Engineer: A tyrosine on a short helix of the target meets several binder side chains at once. The target is a PRC-barrel domain containing protein from Dactylosporangium, with this sequence: MFTDPYQVWQWRTGTDTAVATGTRDLGGFRVEAADRFVGTVDDSSSVLGTTCLVVDNDPWIPGRKMILPAGTVDDVDCAGRTVHLDRTSDQIRESPDYDPTTFARPHYYDQVAHYFAGTYRR

The starting design is a 68-residue minibinder: SEEKRAAANFNFNFLHEMMAYYGIPGLEELKRKMEEFKSGKISLEETAAWLKRKALEVNAEVRRKAAQ

Structure prediction before any mutation:
Amino acid sequence: MFTDPYQVWQWRTGTDTAVATGTRDLGGFRVEAADRFVGTVDDSSSVLGTTCLVVDNDPWIPGRKMILPAGTVDDVDCAGRTVHLDRTSDQIRESPDYDPTTFARPHYYDQVAHYFAGTYRR
Amino acid sequence: SEEKRAAANFNFNFLHEMMAYYGIPGLEELKRKMEEFKSGKISLEETAAWLKRKALEVNAEVRRKAAQ
């Protein structure tokens, strides 16, 4: 395949096993883009399985949530309770919004995957 | 909570879309598990655990298909 959108949903090699298998709860961790703080891991992430996190961008972008594919995570600092991304805050701002009440959208996952694969794997 | 239940439903739809797109068998099992969750036959915690294991299985199969 030319683009495999599912690769963005995979934790990077070397990720802590408890994080990669979803047994460590990341709720409340800070999320740091390459250039600035962009929010916190939402508590609902605990039920999303192992491929992504829900990020609450408040107060940086009030009321906005987004899906962060596991493959965008550069490092998880469990002692410092921080998730580090190798995406910029501008790239996070432009990602598709997540509305937990709107869950039967066709192609949403392709939209997110293509967005993040296009912003990073050039 | 309401948000966690919505997130579980989101995850079921995510897996359904991925499995259908890549032709991975098991959509009937996924649908049955979703119905069990919505009817209360399994708890949110049981559902989350099942979804995590299923996502790992689907992820491995997608990776295998993409890599040949």

Analyst: That tyrosine is target Y109, touched by F10, F14 and E17 on the binder's first helix. The binder's third helix supplies the other side of the interface. All structures and binding outcomes here are computational estimates, and none has been measured.

Engineer: Would A6G+A55R+N59Q+R63N be expected to raise or lower binding relative to the start?

Analyst: Lower it, most likely. The changes replace binder A6, which rests on target P100, and binder N59 and R63, which both meet target Q10. No reliable pose emerges, so the cause stays open.

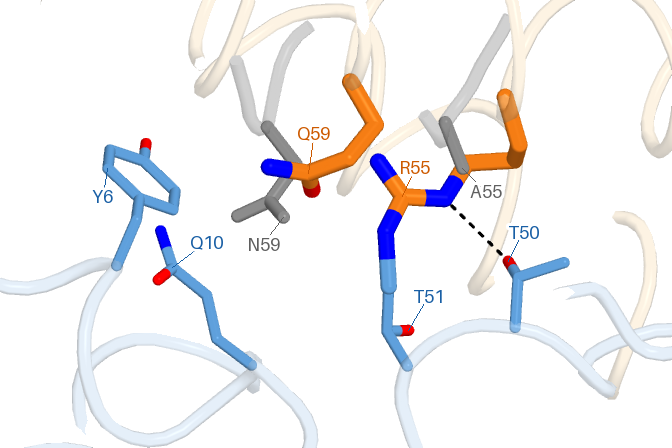
A55R and N59Q near target Y6, Q10, T50 and T51, with old side chains gray, new ones orange and target residues blue. Each close-up shows one of several predicted models, with close polar atoms joined by dashes; only those that persist from model to model count as bonds in the text.

Engineer: Following F14V+L51W+K52Y+N59F, how does the binder compare with the start?

Analyst: It is predicted to bind worse. Binder F14 lies against target W9, T51 and Y109, while binder K52 hydrogen-bonds to the target backbone. Replacing them may cost those contacts, but the new placement is uncertain.

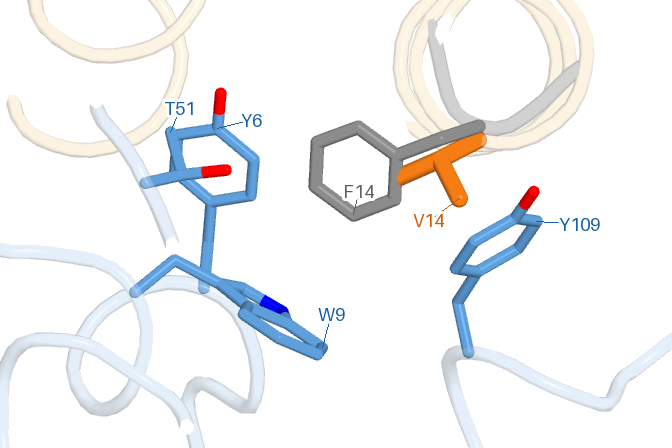
F14V laid onto the earlier pose, near target Y6, W9, T51 and Y109.

Engineer: Is A7D+N9F+F14R predicted to be a gain-of-affinity change?

Analyst: No, predicted affinity falls. Two uncharged contact residues gain charges, one by target S44 and one by target W9 and Y109. Burying charge can be costly, though without a dependable pose that is only an inference.

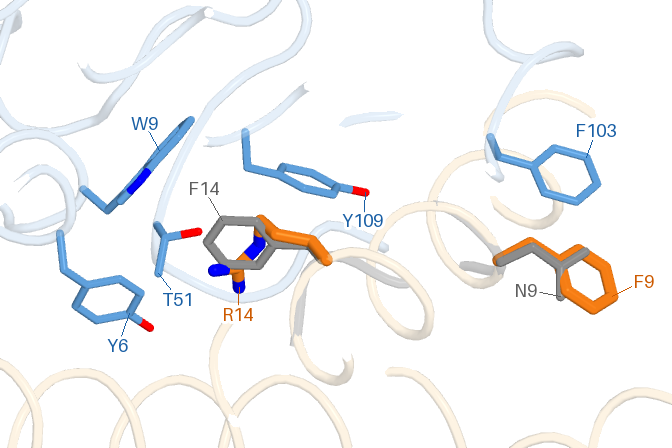
F14R and N9F laid onto the earlier pose, near target W9, F103 and Y109.

Engineer: Would N11L+F14Q+W50Y+N59F be worth keeping?

Analyst: Yes, predicted binding improves greatly, and this becomes the parent sequence for the next round. The pose shifts. Binder position 59 leaves target Q10 and sets its new ring among target Y6, W9, T51 and Y109, largely the patch binder F14 held. Binder Q14 hydrogen-bonds to the backbone of target R105 and Y108. Binder L11 gives up a backbone bond but touches target L48 and Y109, and binder Y50 makes no lasting contact. N59F also appears in the second round, so any benefit seems to depend on its company.

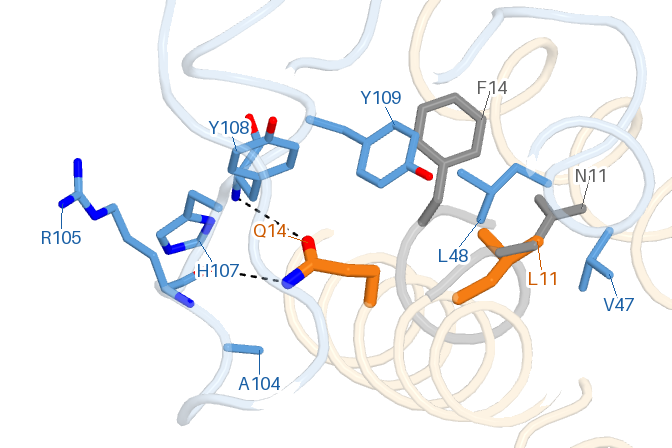
F14Q and N11L near target L48, R105, Y108 and Y109.

Engineer: How does A8L+L11Y+Q14H+E17R change predicted affinity?

Analyst: It probably lowers it sharply. Binder H14 trades the backbone bonds for target W9, T51 and Y109, possibly competing with binder F59. The pose moves, and binder F10 leaves target Y98 and P100. A new salt bridge from binder R17 to target D110 apparently cannot compensate.

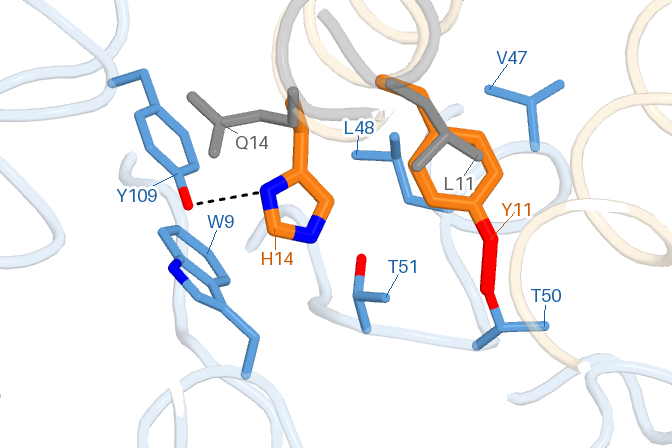
Q14H and L11Y near target W9, L48, T51 and Y109, with the old binder laid onto the new pose.

Engineer: Relative to the parent sequence, would E3S+N13D+A66L be expected to raise or lower binding?

Analyst: Raise it, most likely, and all three carry forward. Binder S3 gives up a salt bridge to target K65 but removes a negative charge beside target D42. Binder L66 gains a hydrophobic contact with target Y6, while binder D13 has no steady partner. Less repulsion or more packing could explain the gain.

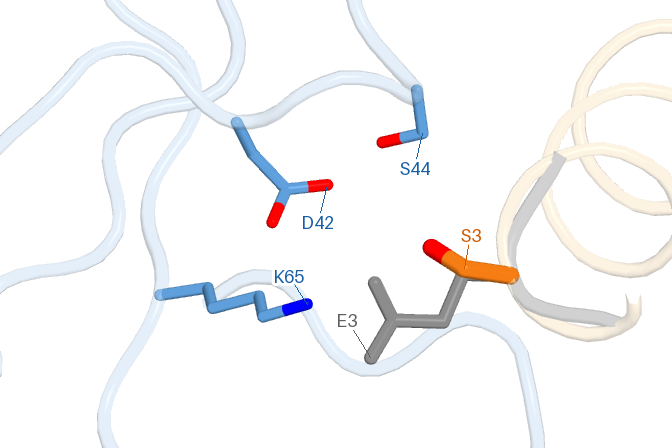
E3S near target D42, S44 and K65.

Engineer: After L11A+Q14H+E17K, how does the binder compare with the parent sequence?

Analyst: It is expected to bind far worse. The small binder A11 no longer reaches target Y109, and binder K17 loses the glutamate's hydrogen bonds to target H107. Binder H14 again turns toward target W9 as the pose shifts. That repetition casts suspicion on histidine without isolating it.

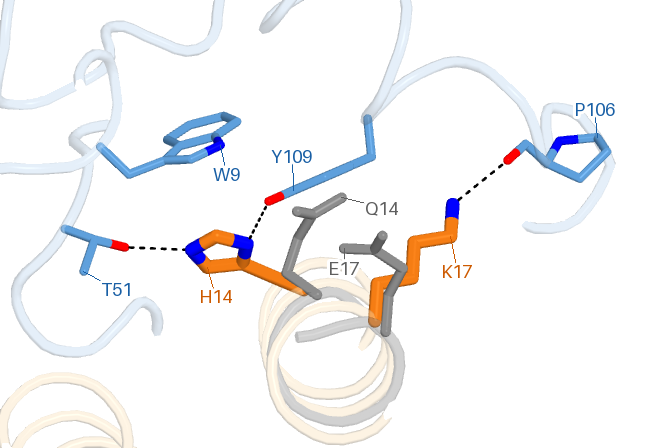
Q14H and E17K near target W9, T51, P106 and Y109, with the old binder laid onto the new pose.

Engineer: Is F10Y+L11R+K52G+L66E expected to gain affinity?

Analyst: No, computed affinity drops steeply, with no trustworthy pose. Charges replace the leucines touching target L48, Y109 and Y6, binder F10 gains a hydroxyl among target rings, and glycine may loosen the third helix. Any of these could contribute.

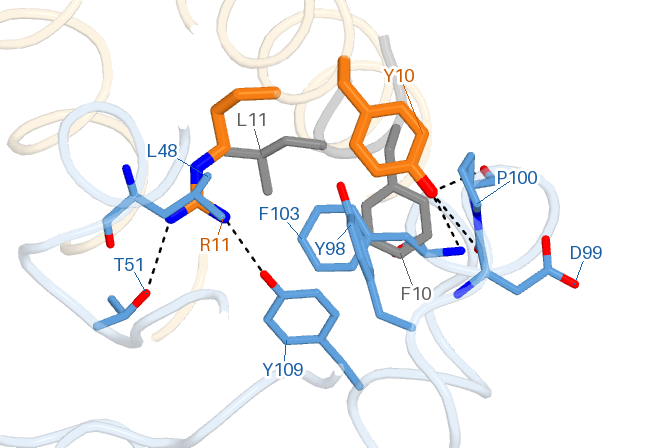
F10Y and L11R near target L48, Y98, P100 and Y109.

Engineer: If A7Y+F10I+F59V were adopted, would it be worth keeping?

Analyst: No, predicted binding declines severely. Binder F10 normally nestles against target Y98, P100, Y108 and Y109, and both its ring and that of binder F59 disappear. Tyrosine may also crowd target V47 and L48, but the new contacts are unresolved.

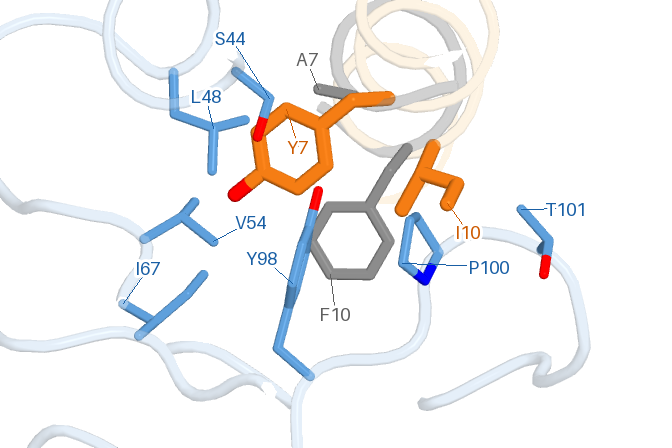
A7Y and F10I laid onto the earlier pose, near target L48, Y98 and P100.

Engineer: What does F59M+R63Q+L66F do to modelled affinity?

Analyst: It probably lowers it. Binder M59 keeps the ring's neighbours, and F66 reaches target P5, Y6 and H114. However, binder Q63 offers target D4 a hydrogen bond in place of a salt bridge. The lost charge pairing or methionine's flexibility may be responsible.

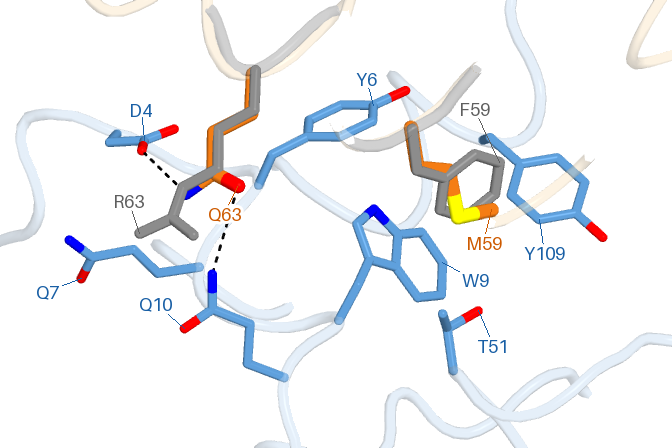
R63Q and F59M near target D4, Y6, W9 and Y109.

Engineer: Would F59M+V62L+R63N be expected to raise or lower binding?

Analyst: Lower it, most likely by a lot. Here binder M59 retains only target W9 and T51, binder L62 loses target Y6, and the short binder N63 merely grazes target Q10. Together they appear to release the third helix from target D4 and Y6.

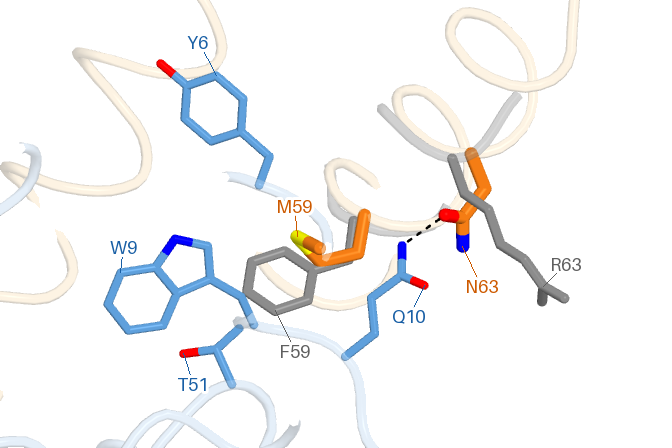
F59M and R63N near target Y6, W9, Q10 and T51, with the old binder laid onto the new pose.

Engineer: Following L11Q+D13Y+K52R+A55K, how does the binder compare?

Analyst: It is predicted to bind better and becomes the parent sequence. Binder Q11 keeps leucine's contacts and adds a hydrogen bond to target Y109. Two idle positions join in: binder Y13 lies on target F103 and P106 and bonds to the F103 backbone, while binder K55 bonds to target T51 and the L48 backbone. Binder R52 trades contact with target T50 for a bond to the S46 backbone. Long side chains with polar tips seem to suit these exposed groups, though no single change can take the credit.

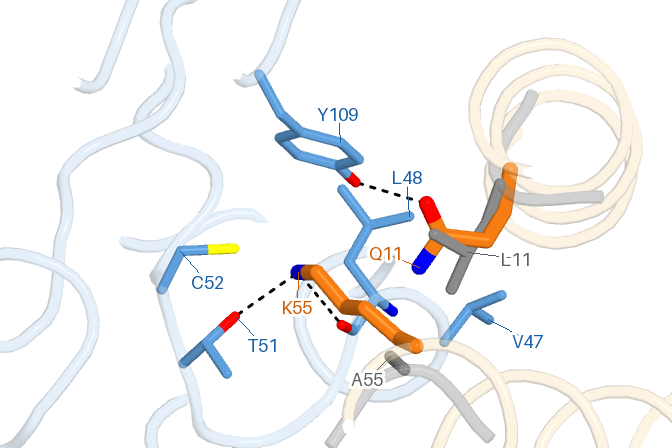
L11Q and A55K near target L48, T51 and Y109.

Engineer: Is A8N+Q11Y+Y13F+Y22T predicted to be a gain-of-affinity change?

Analyst: No, modelled affinity is much lower, and the pose is undetermined. Binder F13 lacks the hydroxyl that can bond to target F103, binder T22 may fall short of its former partner, target D110, and binder Y11 may be too bulky beside target L48.

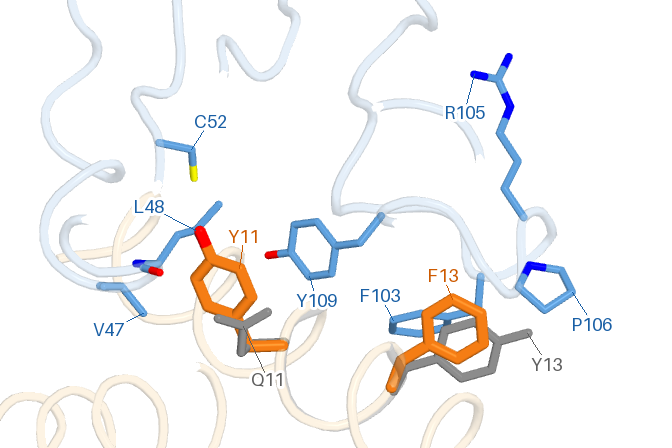
Y13F and Q11Y laid onto the earlier pose, near target L48, F103, P106 and Y109.

Engineer: Would S3E+F10I+F59Y be worth adopting?

Analyst: No, expected binding declines sharply. An acid returns beside target D42, the ring against target Y98 and P100 goes, and a hydroxyl is added at the target W9 patch. Each is a plausible cost, but no credible pose distinguishes them.

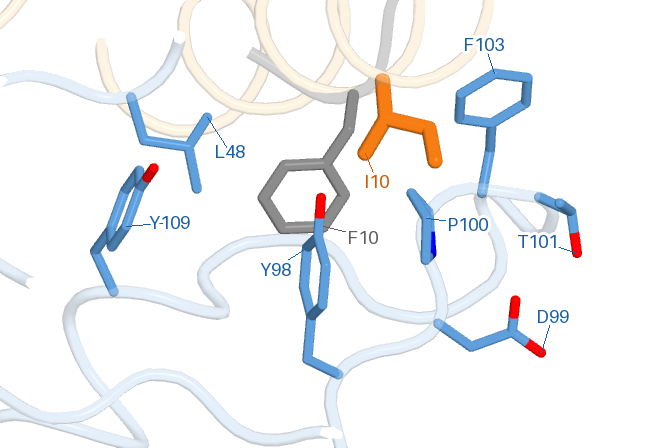
F10I laid onto the earlier pose, near target Y98, P100 and F103.

Engineer: How does S3D+A7G+F10M+L66N change computed affinity?

Analyst: It probably lowers it. Binder D3 swaps a hydrogen bond with target D42 for a salt bridge with target K65. Binder M10 keeps target Y98 and P100 and adds L48 and F103, but loses Y108. Binder G7 only brushes target V47, and binder N66 lets go of target P5, so poorer packing may outweigh the gains.

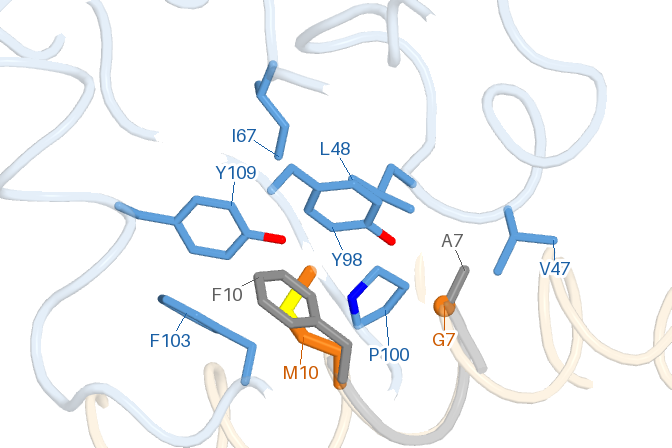
F10M and A7G near target V47, L48, Y98 and P100.

Engineer: Relative to the parent sequence, would K4E+M18I+Y21F+F59E be predicted to raise or lower binding?

Analyst: Lower it, most likely by a wide margin. F59E puts a carboxylate where a ring meets target Y6, W9 and Y109, and K4E puts another beside target D43. Both look unfavorable, although the complex is too uncertain to assign blame.

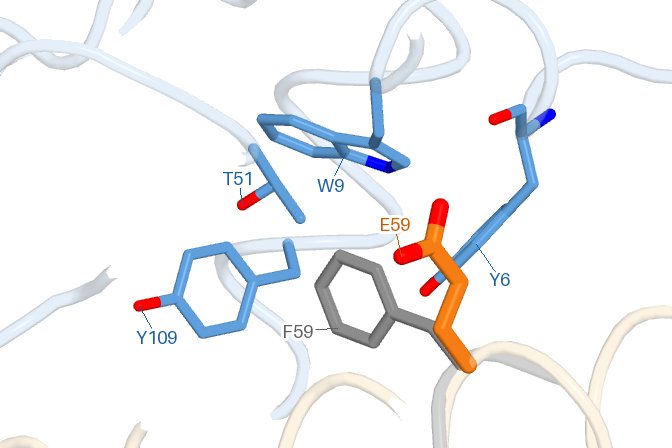
F59E laid onto the earlier pose, near target Y6, W9, T51 and Y109.

Engineer: Which design comes out best overall?

Analyst: The one from round twelve, with a confidently modelled interface and far better predicted binding than the start. It carries E3S+N11Q+N13Y+F14Q+W50Y+K52R+A55K+N59F+A66L, giving: SESKRAAANFQFYQLHEMMAYYGIPGLEELKRKMEEFKSGKISLEETAAYLRRKKLEVFAEVRRKLAQ

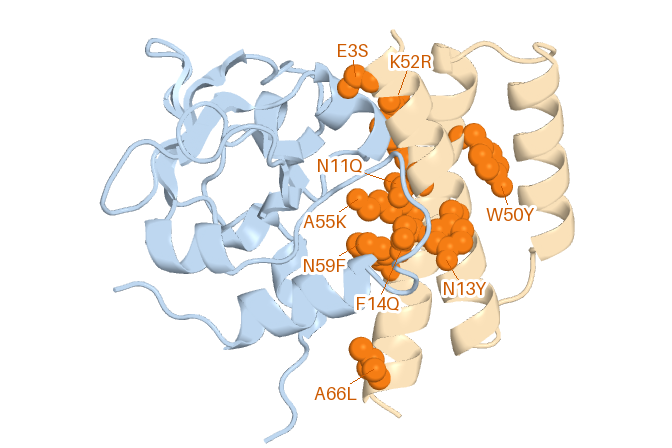
The final complex, with the target pale blue, the binder pale orange and side chains that differ from the start as orange spheres.

Engineer: What does this target want from a binder?

Analyst: The predictions favor two phenylalanine anchors: binder F10 against target Y98, P100 and Y108, and binder F59 against target Y6, W9, T51 and Y109. Around them they favor hydrogen bonding, with binder Y13 and Q14 reaching the target backbone from F103 to Y108, binder Q11 meeting target Y109, and binder R52 and K55 reaching the backbone of target S46 and L48. At the edges, they prefer neutral S3 beside target D42, small A7 against target V47, R63 paired with target D4, and hydrophobic V62 and L66 over target Y6 and P5.

They disfavor designs that replace either anchor, put histidine at binder position 14 or tyrosine at 11, or bring acids near target D42 and D43. Because every round combines changes, each preference remains an inference.